# Side-chain chemistry at a nanobody interface with PqqD

The binding site on coenzyme PQQ synthesis protein D (PqqD) from Ornithinimicrobium posed a mixed chemical problem. It combined an exposed strand edge, whose backbone could accept and donate hydrogen bonds, with helices that placed nonpolar side chains beside glutamates. A binder had to accommodate all of these within a small area. All structures and binding outcomes described here were computed, not measured.

Target sequence: MTAWERGEGWGVVDRPDGSDRGGCLYAASLVSGEIMVLQGAAAAVARAALESLDTTAIREAAAADLGVGQDEVDEDVVDELLEELVTLGLLRSR

Starting nanobody (VHH): QVQLQESGGGLVQAGGSLRLSCAASGNTFGIDSMGWYRQAPGKERELVAGISIGGSTYYADSVKGRFTISRDNAKNTVYLQMNSLKPEDTAVYYCAVLVRRGKFPLIGFQYWGQGTQVTVSS

Residues are numbered sequentially along each chain, without an antibody numbering scheme. In the starting model, CDR3 residues L106, G108 and Q110 formed backbone hydrogen bonds with target Q39, V37 and I35, respectively. Binder F104, I107 and F109 supplied much of the packing. Each candidate carried one or more nanobody substitutions and was compared with the current lead, initially the starting design.

## 1. F104->R

F104->R was predicted to impair binding severely. This CDR3 phenylalanine had rested against target E80, L81 and E84, whereas the arginine candidate could not be docked reliably. Although the glutamates might seem to invite a positive charge, the ring probably mattered as a cover for the leucine and the glutamates' methylene groups.

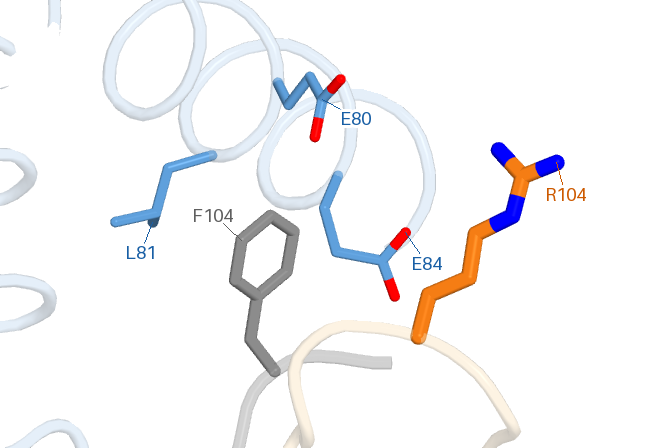
F104->R overlaid on the earlier design's pose near target E80, L81 and E84, with the old side chain gray, the new one orange and target residues blue. Throughout, dashed lines are the polar contacts of just the one model drawn; the discussion ignores those that don't recur across predictions.

## 2. F109->M

The CDR3 substitution F109->M was predicted to impair binding. Phenylalanine had packed against target E34 and M36, but no dependable pose emerged with methionine. Since both are nonpolar, the loss suggested that the size and rigidity of the ring counted too.

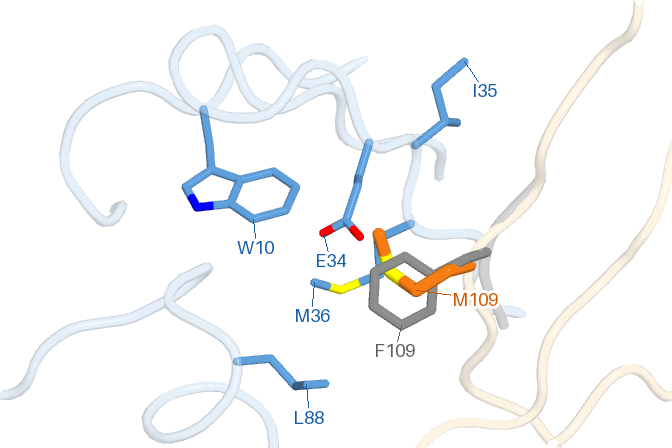
F109->M beside target W10, E34, I35, M36 and L88.

## 3. K103->I

With K103->I, binding was predicted to be greatly impaired. The CDR3 lysine had only grazed target E84, and the candidate's placement was uncertain, so the contacts explained little. Removing a positive charge near an acidic helix was one plausible cause.

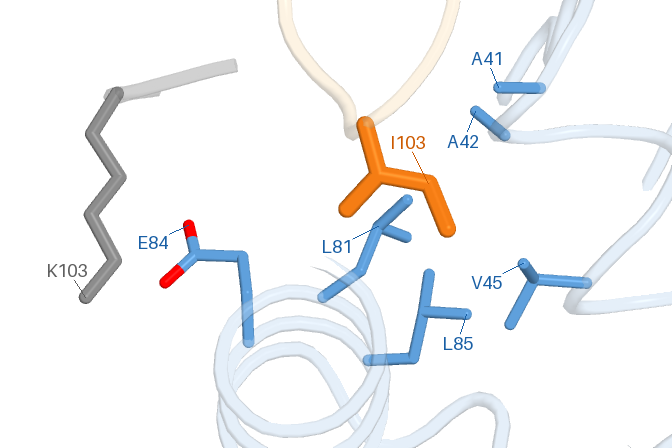
K103->I overlaid on the earlier design's pose, with target A41, A42, V45, L81, E84 and L85.

## 4. G108->L

G108->L was predicted to improve binding, and this candidate became the current lead. Both residues made the same backbone hydrogen bond from CDR3 to target V37, and leucine added no evident packing. Replacing a flexible glycine may have helped hold the loop in the extended shape needed for strand pairing.

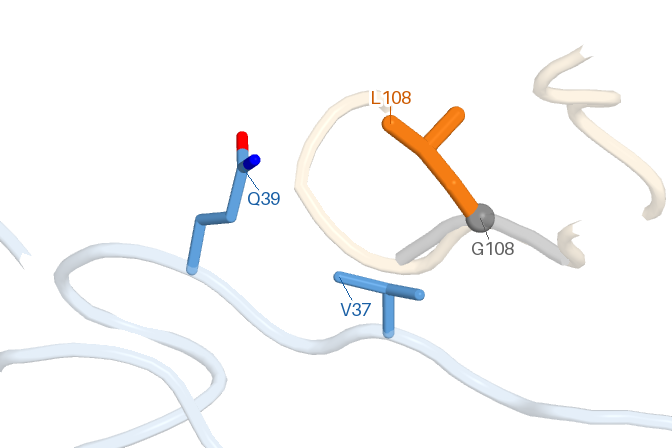
G108->L beside target V37 and Q39.

## 5. Q110->D

Introducing Q110->D into CDR3 was predicted to impair binding, so the current lead stood. Aspartate retained glutamine's backbone hydrogen bond to target I35 and its packing on I35 and V37. The contacts thus offered no explanation, although a charge without a partner could have been costly beside these nonpolar residues.

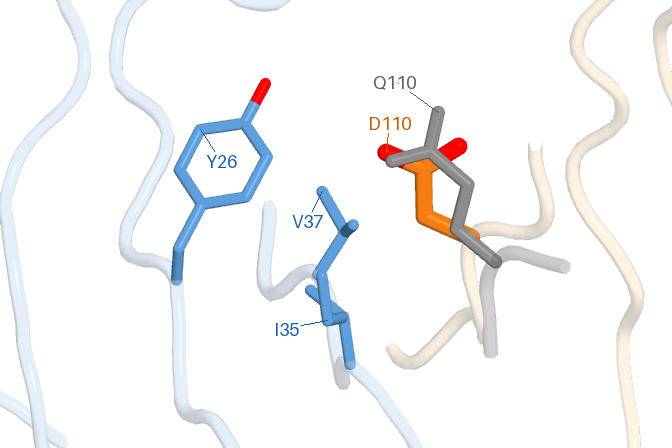
Q110->D beside target Y26, I35 and V37.

## 6. K103->R/L106->R/L108->I

Together, K103->R/L106->R/L108->I were predicted to impair binding. Binder R103 kept the salt bridge to target E80 that lysine made in the current lead, and R106 added one to target D20. The backbone bonds to target Q39 and V37 persisted, while binder I107 shifted from target L85 to L88. The extra ion pair was evidently insufficient, but no single substitution could be blamed.

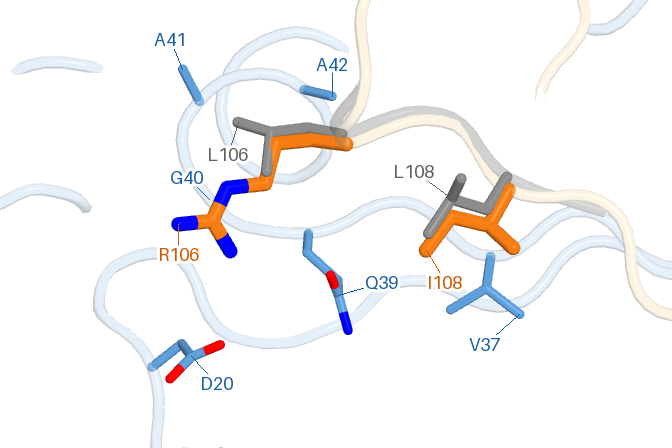
L106->R/L108->I with target D20, V37, Q39, G40, A41 and A42.

## 7. F109->V

A large impairment of binding was predicted for F109->V. In the current lead, the ring lay against target M36 and L88, whereas the valine candidate had no well-defined pose. Valine was probably too short to span this patch between strand and helix.

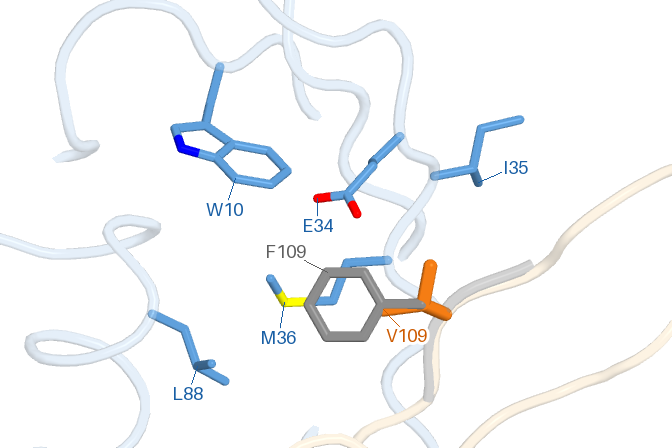
F109->V beside target W10, E34, I35, M36 and L88.

## 8. S33->I/L108->T/Q110->L

S33->I/L108->T/Q110->L was predicted to leave binding essentially unchanged and was not adopted. CDR1 position 33 had no lasting target contact before or after. Binder T108 and L110 kept the backbone bonds to target V37 and I35, and L110 packed as glutamine had. Main-chain pairing can tolerate varied side chains, although opposing effects might also have cancelled.

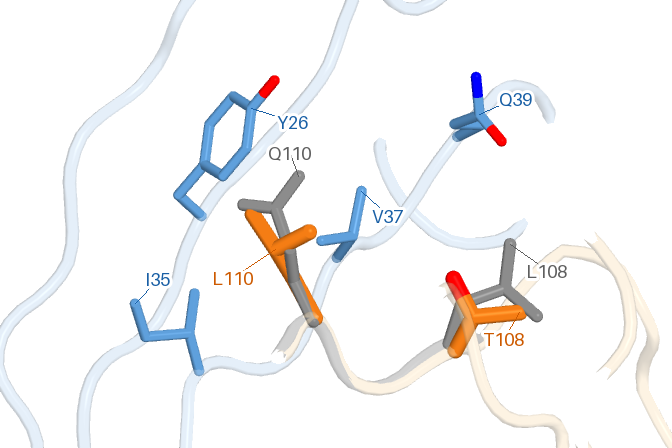
L108->T/Q110->L with target Y26, I35, V37 and Q39.

## 9. F109->R

F109->R was predicted to impair binding. Arginine lay against target E34, giving up the ring's contacts with M36 and L88. Binder Y111 also lost its hydrogen bond and packing with target E34, while binder L98 gained contact with target V37. The charged side chain apparently left the nonpolar patch uncovered and disrupted its neighbor.

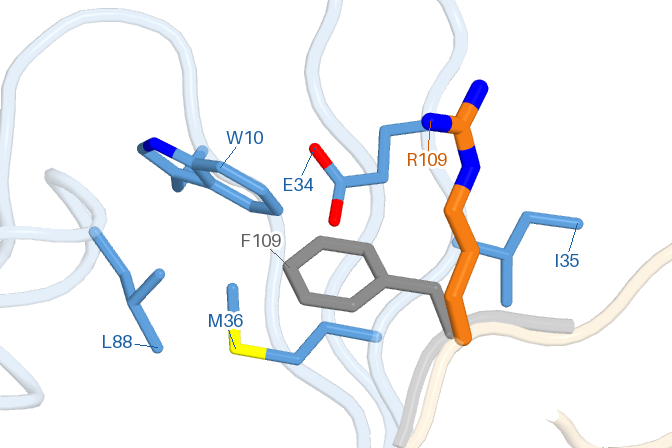
F109->R beside target W10, E34, I35, M36 and L88.

## 10. F29->S/Y58->D/L106->E

The combination F29->S/Y58->D/L106->E was predicted to improve binding and became the current lead. Positions 29 in CDR1 and 58 in CDR2 made no persistent target contact in either form. In CDR3, E106 preserved leucine's backbone bond and packing with target Q39, while binder Y111 stopped packing on target E34. Glutamate may have suited the polar glutamine, but the contacts did not account for the gain, and credit could not be divided among the substitutions.

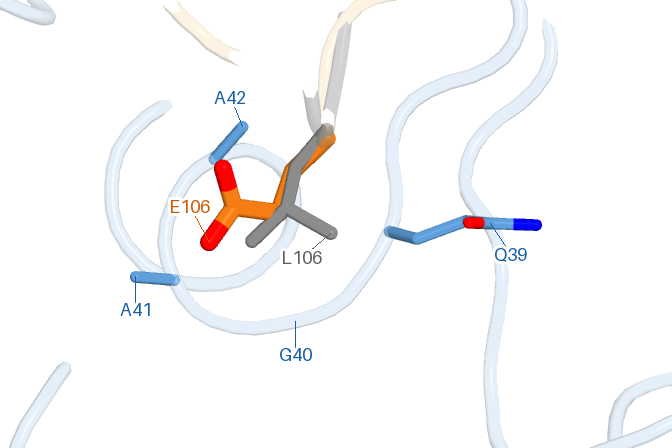
L106->E beside target Q39, G40, A41 and A42.

## 11. F104->L/E106->L/L108->I

Binding was predicted to be strongly impaired by F104->L/E106->L/L108->I. The original residues had packed on target E80, L81 and E84 and paired with the backbone of Q39 and V37; the candidate gave no trustworthy pose. Loss of the ring at binder position 104 was a reasonable suspect, given candidate 1, but the other substitutions could have contributed.

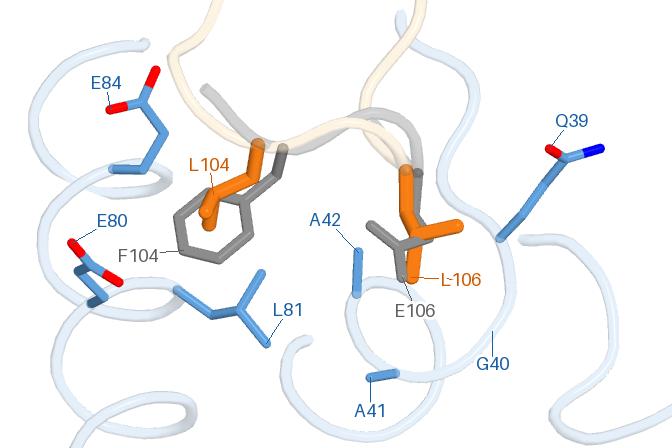
F104->L/E106->L with target Q39, G40, A41, A42, E80, L81 and E84.

## 12. Q110->D

On this background, Q110->D was predicted to improve binding, and it was carried into the current lead. Aspartate kept the backbone bond to target I35, packed on I35 and V37, and formed a salt bridge with target R21. That arginine also gained hydrogen bonds to the binder's framework Y37 and the backbone of binder V97, while binder I107 lost contact with target L38.

The same substitution had lacked this salt bridge in candidate 5. Its value therefore seemed to depend on engaging the arginine, though how the intervening substitutions allowed this was unclear.

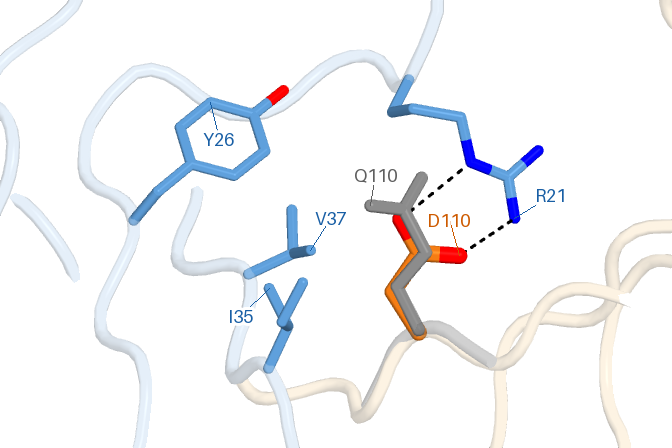
Q110->D beside target R21, Y26, I35 and V37.

## 13. S33->I/L108->Y/D110->L

S33->I/L108->Y/D110->L was predicted to impair binding. Binder position 33 stayed clear of the target, while Y108 added packing on target V37 and Q39 and a hydrogen bond to Q39. Binder L110 kept its backbone bond but lost the salt bridge to target R21, whose bonds to binder Y37 and V97 also disappeared. Losing this network probably outweighed the new contacts, although the effects were not separated.

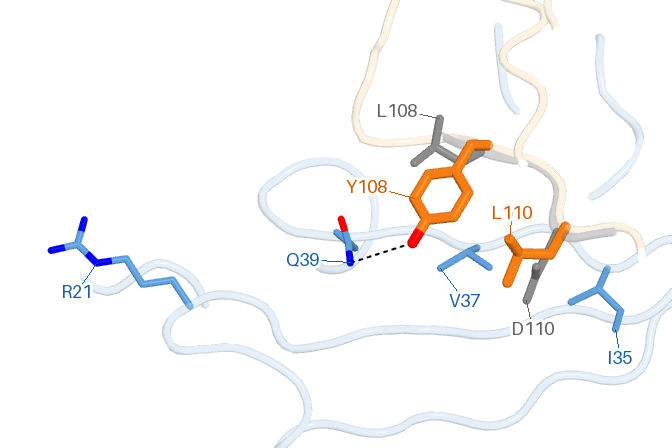
L108->Y/D110->L with target R21, I35, V37 and Q39.

## 14. L108->V

Even the conservative L108->V was predicted to impair binding. The backbone bond to target V37 survived and binder I107 regained target L38, but framework W112 no longer packed on target R21. Valine's shorter, beta-branched side chain may have shifted the loop, though the contacts left the cause open.

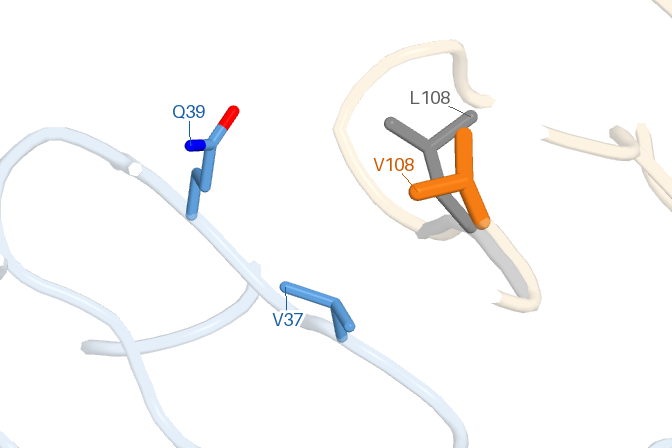
L108->V beside target V37 and Q39.

## 15. R101->K

No appreciable change in binding was predicted for R101->K, and the current lead was retained. The CDR3 arginine had merely brushed target L88. Lysine formed a salt bridge with target E34, and binder L98 gained packing on target V37. The ion pair may have only repaid the cost of displacing water from both charges.

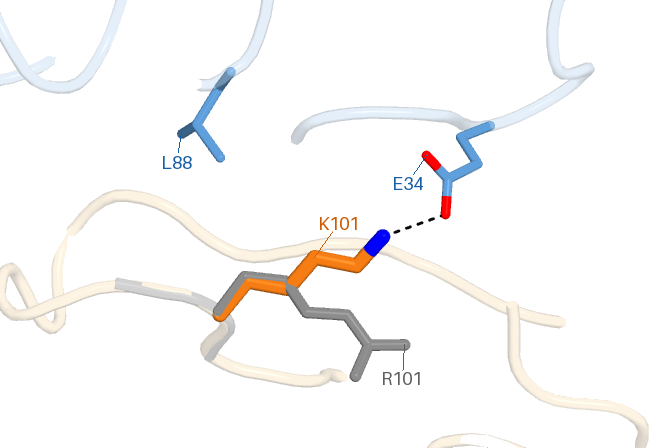
R101->K beside target E34 and L88.

## 16. A96->P/L98->F/F109->H

A96->P/L98->F/F109->H was predicted to impair binding sharply. Binder A96 had lightly touched target R21, L98 had packed against it, and F109 had covered target E34, M36 and L88. The candidate could not be positioned with confidence. Proline might have distorted the base of CDR3, phenylalanine crowded the arginine, or polar histidine covered the patch poorly; these possibilities were not distinguished.

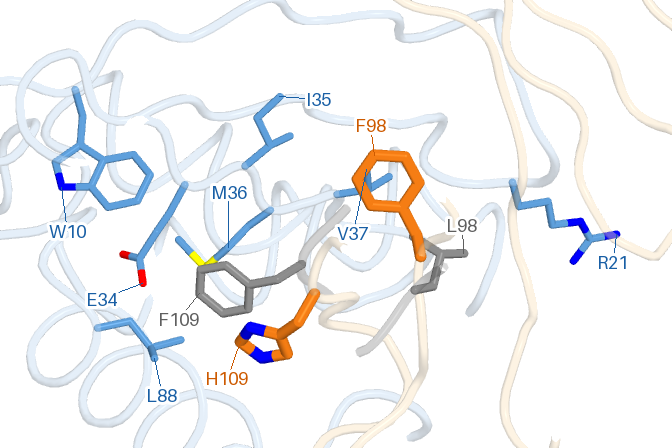
L98->F/F109->H with target W10, R21, E34, I35, M36, V37 and L88.

## The resulting design and the preferences of the site

Candidate 12 was the best design overall, carrying F29->S/Y58->D/L106->E/G108->L/Q110->D. It was predicted to bind much better than the starting nanobody, although confidence in its modelled interface was only moderate.

Final sequence: QVQLQESGGGLVQAGGSLRLSCAASGNTSGIDSMGWYRQAPGKERELVAGISIGGSTDYADSVKGRFTISRDNAKNTVYLQMNSLKPEDTAVYYCAVLVRRGKFPEILFDYWGQGTQVTVSS

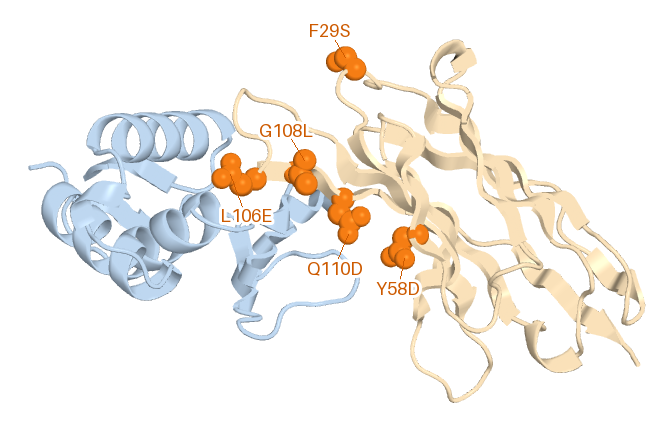
The final complex, with the target pale blue, the binder pale orange and side chains that differ from the start shown as orange spheres.

The predictions favored a CDR3 whose backbone, at positions 106, 108 and 110, paired with target Q39, V37 and I35. Leucine was preferred to glycine or valine at binder position 108, and glutamate was accommodated at 106. Aspartate at 110 was favored when it engaged target R21, around which binder Y37, V97, L98 and W112 also gathered.

Beside this strand, the models favored phenylalanine at binder position 104, against target E80, L81 and E84, and at 109, against target E34, M36 and L88. Binder I107 provided further nonpolar packing, Y111 hydrogen-bonded to target E34, and K103 offered a positive charge to target E80.

The predictions argued against replacing either phenylalanine with a smaller or charged residue, making binder position 103 nonpolar, or leaving aspartate 110 without a partner. They also gave no support to adding salt bridges simply because the target was acidic.